The target was a tRNA-splicing endonuclease from the TACK group.

Target sequence: MIRAVLLGLRAVVFDREAARRLYASGYYGKPLGIPKPRGSNFDAPLELGLLETLHLLERGMLEVYDEEGHRVSVEEVRRRAERFIPKFELLYKVYRDLRDRGYVVRSGLKYGSDFAVYERGPGLEHAPYLVHVMRVDEEIDPLEIVRAGRLSHSVRKAFILALTGPRDTPIRYLLLKWSKP

Starting binder sequence: RNTRVKEGEFNPKSKLYAAALRLALEYLDDYPLTVIVFSDHIYVDVHDGDRTKRFLITIDDKGNVYIEDVTQ

Structure prediction before any mutation:
């Protein structure tokens, strides 16, 4: 069983072999101090965000401990994620659905989206799908979509709008592609 | 409640996107679909098994939006 220590808003896998195995299994987390790892052969702890941590806990792939060595429950990690991640319920619902479909789901922050999603993984594909998550009752601003289209000229496969709501509201994925002249 | 699309401003591209998105949202609950964006028009492809219904969305120089079923 892979073990992580919850340090504030991150969970860290300190065991190097476990860190490499977890990263290789689905590109979970980021090796500390290595912004662009080349494969899974790094020698560093693995830092996990709260969505990744919660997902791995719910799948029985991770055990989480506090700094005093006490086991941290799934419920405590969820409560912390709910408190500190804006639109947590929607984000985690989409994160889990995409992971369950076999995709690699990473932060989209550097692309200005909620997620960057890969079929195989970063470094194995030219570009991710960019995913933005919205509530079904939110108003879509077409100017934001125009701006996303201009950014997609660079190297992106497609832009996906994920529409959902709380609880058992279904997730709908709207795929947008831009065709070059 | 249903997802709404903000009204397009006087920008012709914004109006084109808004119309395509509204059409897409009408079908999204029942059908997978793809929105394919070109510089001056948009296709909304609604997939029903092996069949695809294609809508063409265009805009004229006065800002009027037209939607036409162009399925072959």

All complex structures and effects on binding were predicted by computation rather than measured.

## Round 1: Y17→H and L28→Y

The binder substitutions Y17→H and L28→Y were predicted to reduce affinity greatly. In the starting helix, Y17 lay against target I145, V146 and W178, hydrogen-bonding to the last, while L28 met target R172. The variant could not be placed reliably, so neither mutation could be singled out. The starting sequence remained the working design.

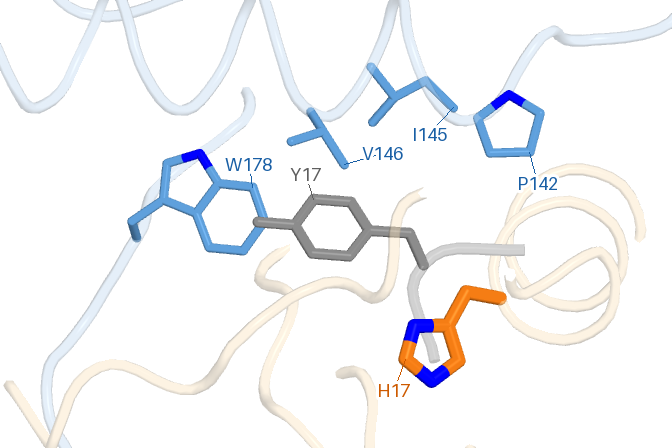
Y17→H is shown near target P142, I145, V146 and W178, with the old side chain gray, the new one orange and target residues blue. The close-ups each come from a single predicted structure, whose polar contacts are dashed; only those that persist from model to model count as bonds in the text.

## Round 2: N11→I and A18→M

Given N11→I and A18→M, the model expected greatly diminished binding, and both were dropped. Loop residue N11 had only grazed target L143, whereas helical A18 rested on target P142. Methionine may have crowded that site, but no dependable complex was available to check this.

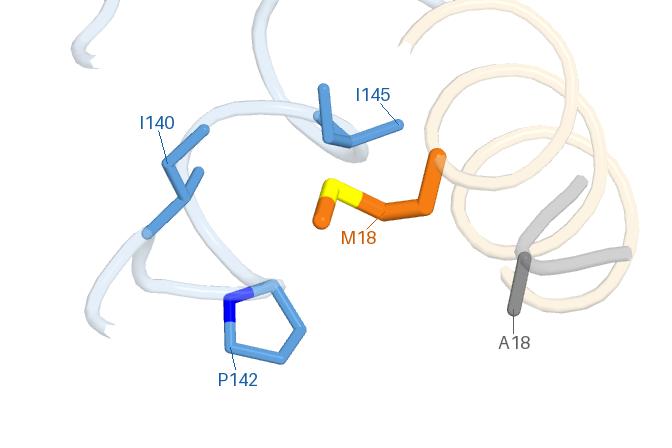
A18→M is shown with target I140, P142 and I145.

## Round 3: R1→M and L28→Y

The variant carrying R1→M and L28→Y was expected to bind more weakly than the working design and was set aside. R1 had scarcely reached target V136, and the new contacts were uncertain. L28→Y, shared with round 1, hinted that tyrosine fitted poorly beside target R172.

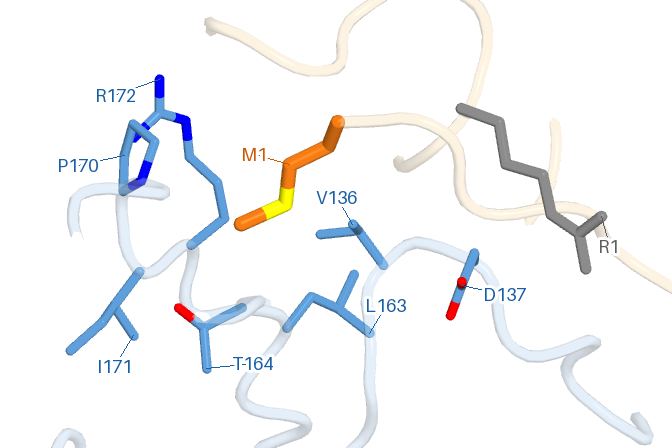
R1→M, laid onto the earlier design's pose, is shown near target residues including V136, D137 and L163.

## Round 4: R4→V and K13→W

The R4→V and K13→W substitutions sharply reduced predicted affinity and were discarded. Loop residue R4 had formed a backbone hydrogen bond with target I140, and helical K13 had leaned on target V146. Without a trustworthy placement of the variant, the loss went unexplained.

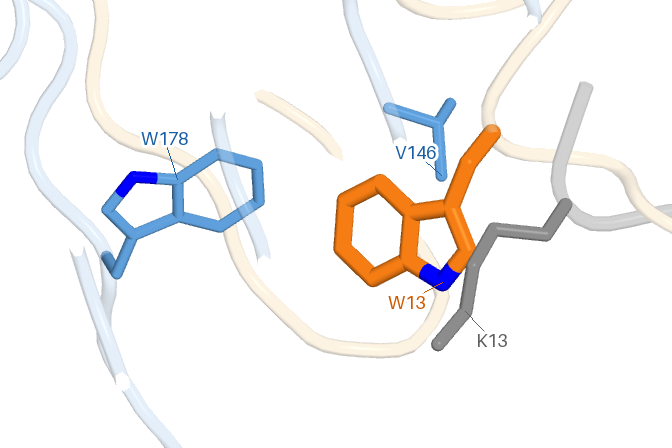
K13→W is shown with target V146 and W178.

## Round 5: Y17→V and V37→I

Given Y17→V and V37→I, the model expected improved binding, and both entered the working design. V17 gave up tyrosine's hydrogen bond to target W178 and settled against target P142 and I145, while binder S14 lost contact with target L143. On the binder strand, I37 preserved the backbone bonds to target K177 and S179 and the packing against W178. Aliphatic side chains of these sizes may have fitted the nonpolar patch better, although their contributions could not be separated.

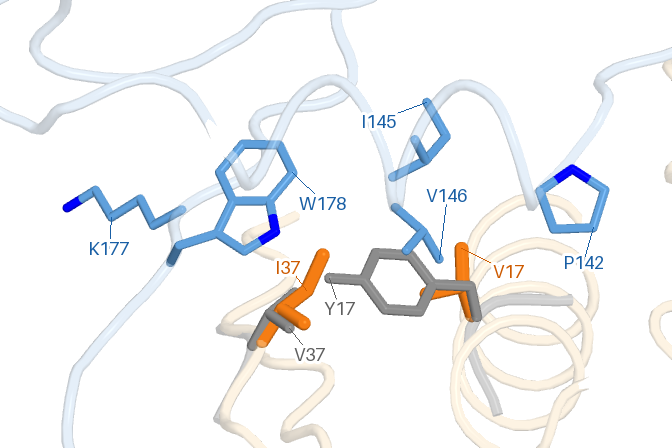
Y17→V and V37→I are shown with target P142, I145, V146, K177 and W178.

## Round 6: V5→I and G8→R

The variant with the loop mutations V5→I and G8→R was expected to bind about as tightly as the working design, which was retained. I5 reached target I140 as well as P142. Where glycine had made no lasting contact, R8 formed a salt bridge with target D141 and touched P142 and L143. Binder K6 lost its own bridge to D141, however, perhaps offsetting the gain.

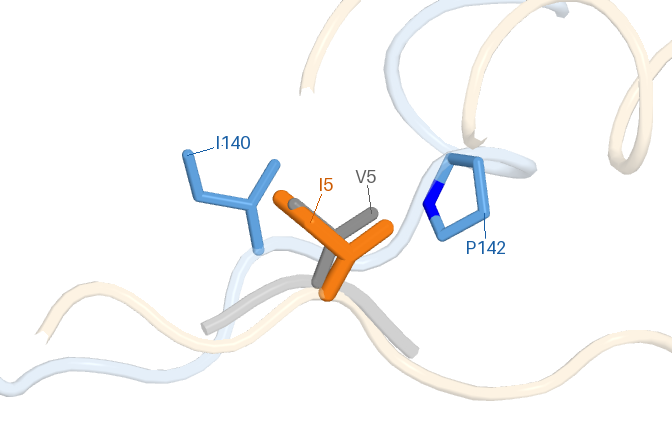
V5→I is shown with target I140 and P142.

## Round 7: S14→E

The S14→E substitution greatly enhanced predicted affinity and was carried forward. Serine at this helix position had only brushed target P142, L143 and V146, whereas the longer glutamate lay against L143. Binder F10 also gained contact with target P142, and binder L21 and L25 with target I140. No salt bridge appeared, suggesting that the benefit came from closer seating of the helix and adjoining loop.

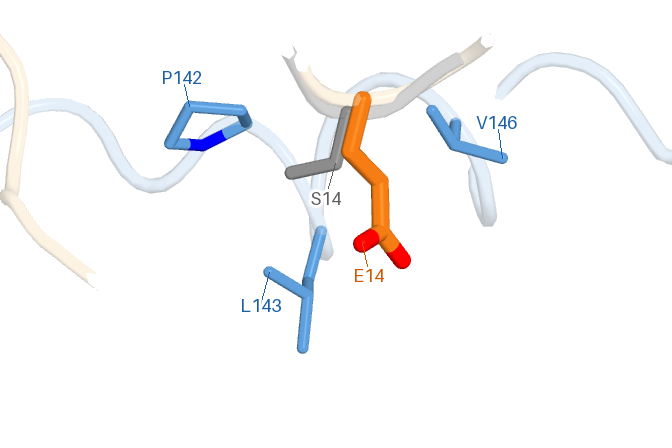
S14→E is shown with target P142, L143 and V146.

## Round 8: K6→I and A24→V

Given K6→I and A24→V, the model expected diminished binding, and neither was kept. I6 retained the backbone bond to target I140 but, being uncharged, lost the salt bridge to D141. V24 pressed on target L174, which alanine had hardly reached, while binder L28 and L33 lost contact with it. Either the missing charge or crowding by valine could have been responsible.

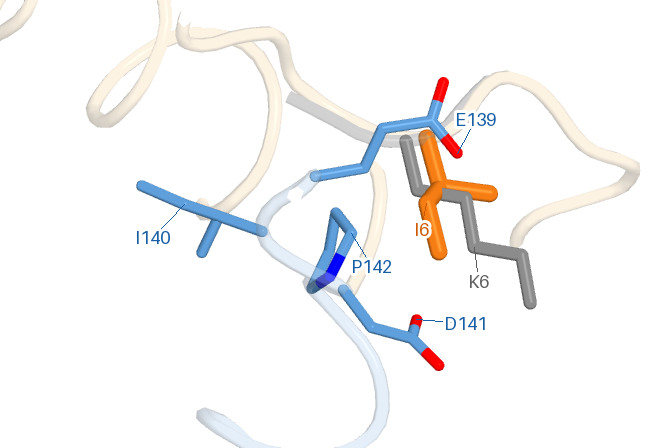
K6→I is shown with target E139, I140, D141 and P142.

## Round 9: L28→F and F38→L

The L28→F and F38→L variant was expected to bind more weakly than the working design and was rejected. F28 added target L163 and Y173 to leucine's contacts with R172 and L174, and loop residue L38 extended from target S179 to K180 and P181. These broader contacts did not explain the decline, although binder L25 parted from target I140, possibly reflecting a shifted helix.

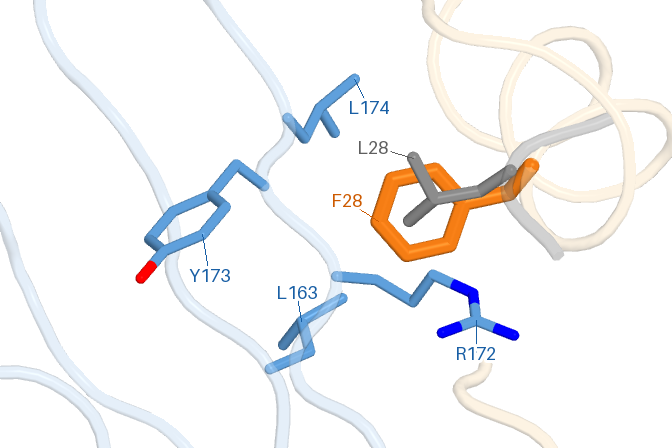
L28→F is shown with target L163, R172, Y173 and L174.

## Round 10: V35→I

The V35→I substitution was roughly neutral for predicted affinity and was not adopted. This strand position kept its backbone bonds to target L175 and K177 and its packing against L176. The larger side chain reached target L174, but binder L28 lost that contact, suggesting an even exchange.

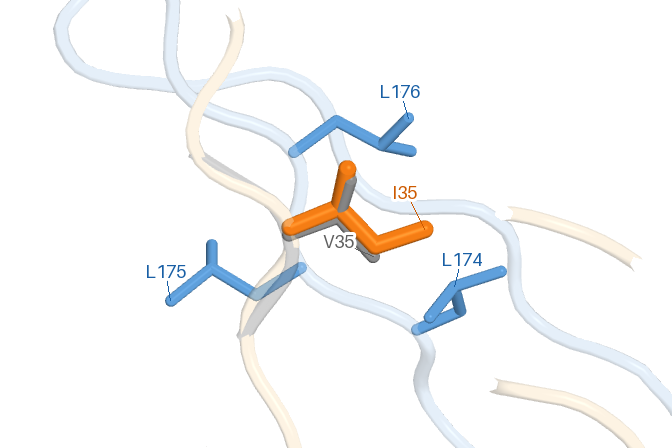
V35→I is shown with target L174, L175 and L176.

## Round 11: F38→Q

Given F38→Q, the model expected essentially unaltered binding, so phenylalanine stayed. Glutamine replaced packing against target S179 with a hydrogen bond to it, implying that this loop position did not require an aromatic ring.

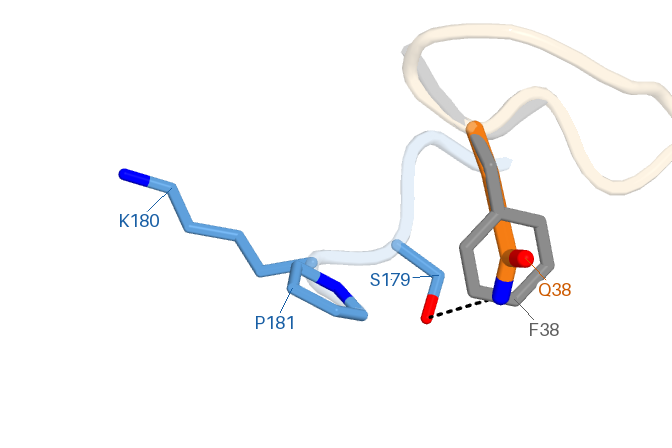
F38→Q is shown with target S179, K180 and P181.

## Round 12: L28→W and T34→I

The L28→W and T34→I variant was expected to bind more weakly, leaving the working design unchanged. I34 touched target L175 and K177 as threonine had, while W28 stayed on target R172 but traded L174 for P170. Despite new backbone bonds nearby, binder L21 and L25 lost target I140, and L21 also lost P142. The bulky indole may have displaced the helix.

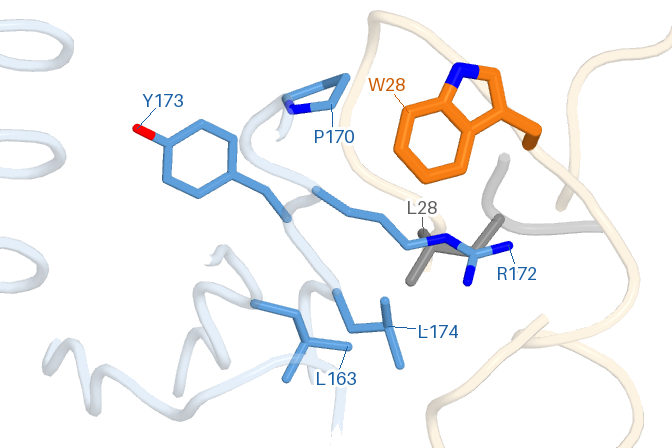
L28→W is shown with target L163, P170, R172, Y173 and L174.

## Round 13: L21→M

The L21→M substitution was predicted to be about neutral for affinity and was not retained. Methionine stayed against target I140 but exchanged P142 for L174 and L176, apparently swapping one nonpolar surface for a comparable one.

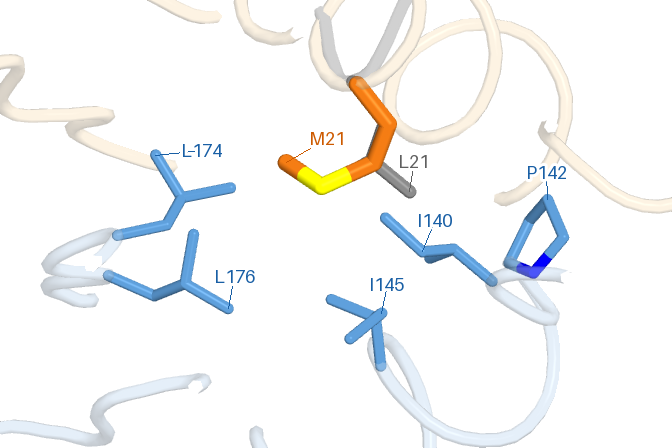
L21→M is shown with target I140, P142, I145, L174 and L176.

## Round 14: R1→L and L33→V

Given R1→L and L33→V, the model expected improved binding, and both joined the working design. L1 rested on target V136, which arginine had merely skimmed. V33 maintained contact with target L174 and added a backbone hydrogen bond to L175, consistent with valine's preference for strands. The gain could have arisen from nonpolar packing at the terminus, longer strand pairing or both.

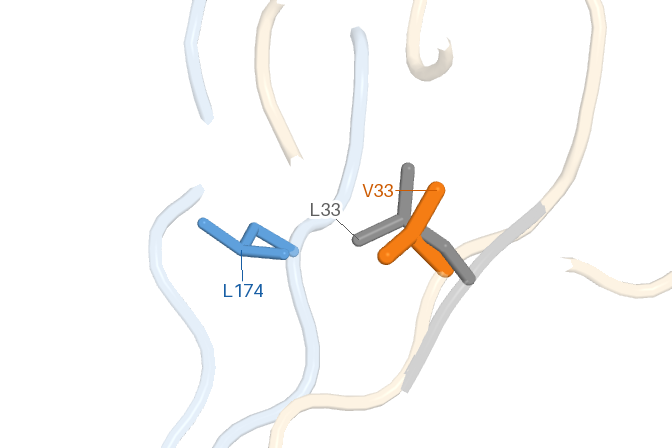
L33→V is shown with target L174.

## Round 15: V35→I and F38→Y

The V35→I and F38→Y variant was expected to bind about as tightly as the working design, and neither mutation was kept. I35 again added contact with target L174, while Y38 lay against target S179 as phenylalanine had. Both positions had shown similar tolerance when changed alone.

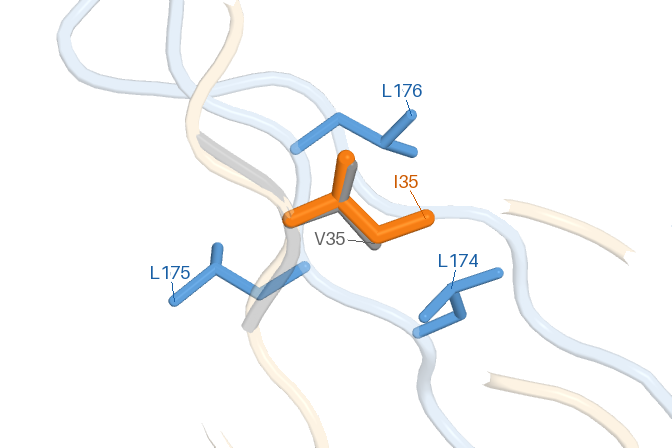
V35→I is shown with target L174, L175 and L176.

## Round 16: T34→M

The T34→M substitution left predicted affinity about the same, and threonine remained. Both residues touched target L175 and K177, so the longer side chain appeared to find nothing further to engage.

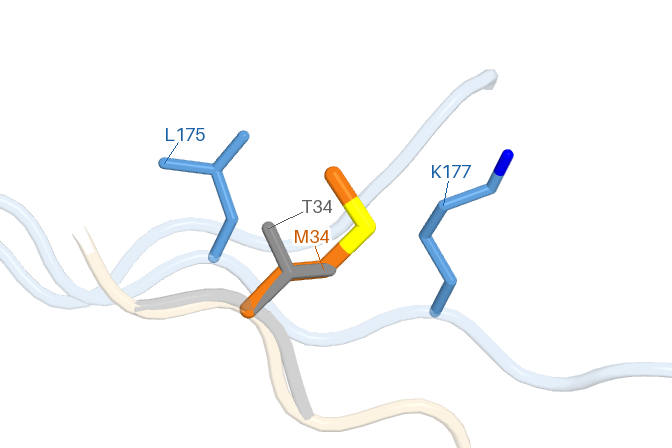
T34→M is shown with target L175 and K177.

## Round 17: F10→M and A18→L

Given F10→M and A18→L, the model expected diminished binding, and both were dropped. Each position still met target P142, but binder T3 lost target L163 and binder L25 lost target I140. As in round 2, enlarging A18 may have pushed the helix outward, although neither round isolated that change.

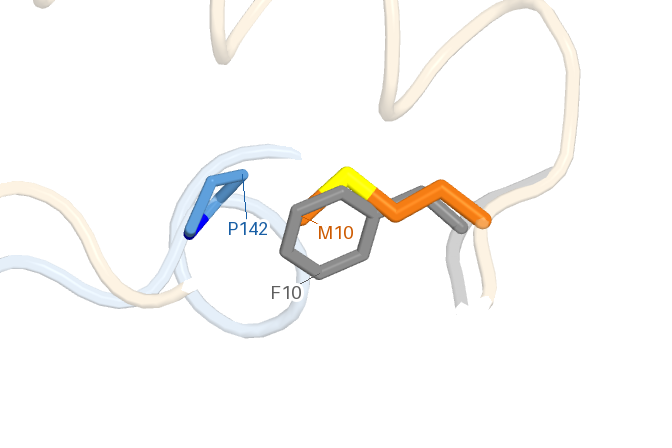
F10→M is shown with target P142.

## The final design and the target's preferences

The best design was that of round 14, carrying R1→L, S14→E, Y17→V, L33→V and V37→I. It had a confidently modelled interface and was predicted to bind far better than the start.

Final binder sequence: LNTRVKEGEFNPKEKLVAAALRLALEYLDDYPVTVIIFSDHIYVDVHDGDRTKRFLITIDDKGNVYIEDVTQ

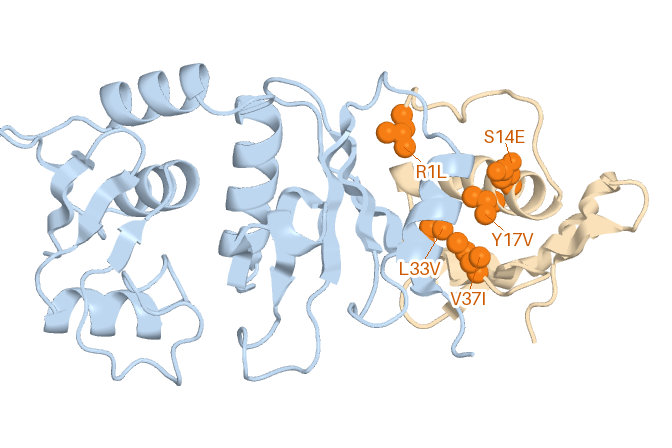
The whole final complex is shown with the target pale blue, the binder pale orange and the side chains differing from the start as orange spheres.

The predictions favored a binder strand paired through its backbone with target L175, K177 and S179, with β-branched side chains at binder positions 33, 35 and 37 covering target L174, L176 and W178. The binder's N-terminal loop supplied backbone bonds to target V136 and I140, a leucine against V136, and the basic R4 and K6 opposite target E139 and D141.

In the binder helix, glutamate at 14 gave the only predicted gain traceable to a single mutation. Compact nonpolar residues at 17 and 18 were favored against target P142, with aliphatic residues at 21 and 25 over target I140. Binder positions 21, 34, 35 and 38 accepted some alternatives without benefit. The predictions argued against aromatic residues at 28, larger residues at 18, and removing the K6 charge while enlarging A24, although each of these cautions rested on paired mutations.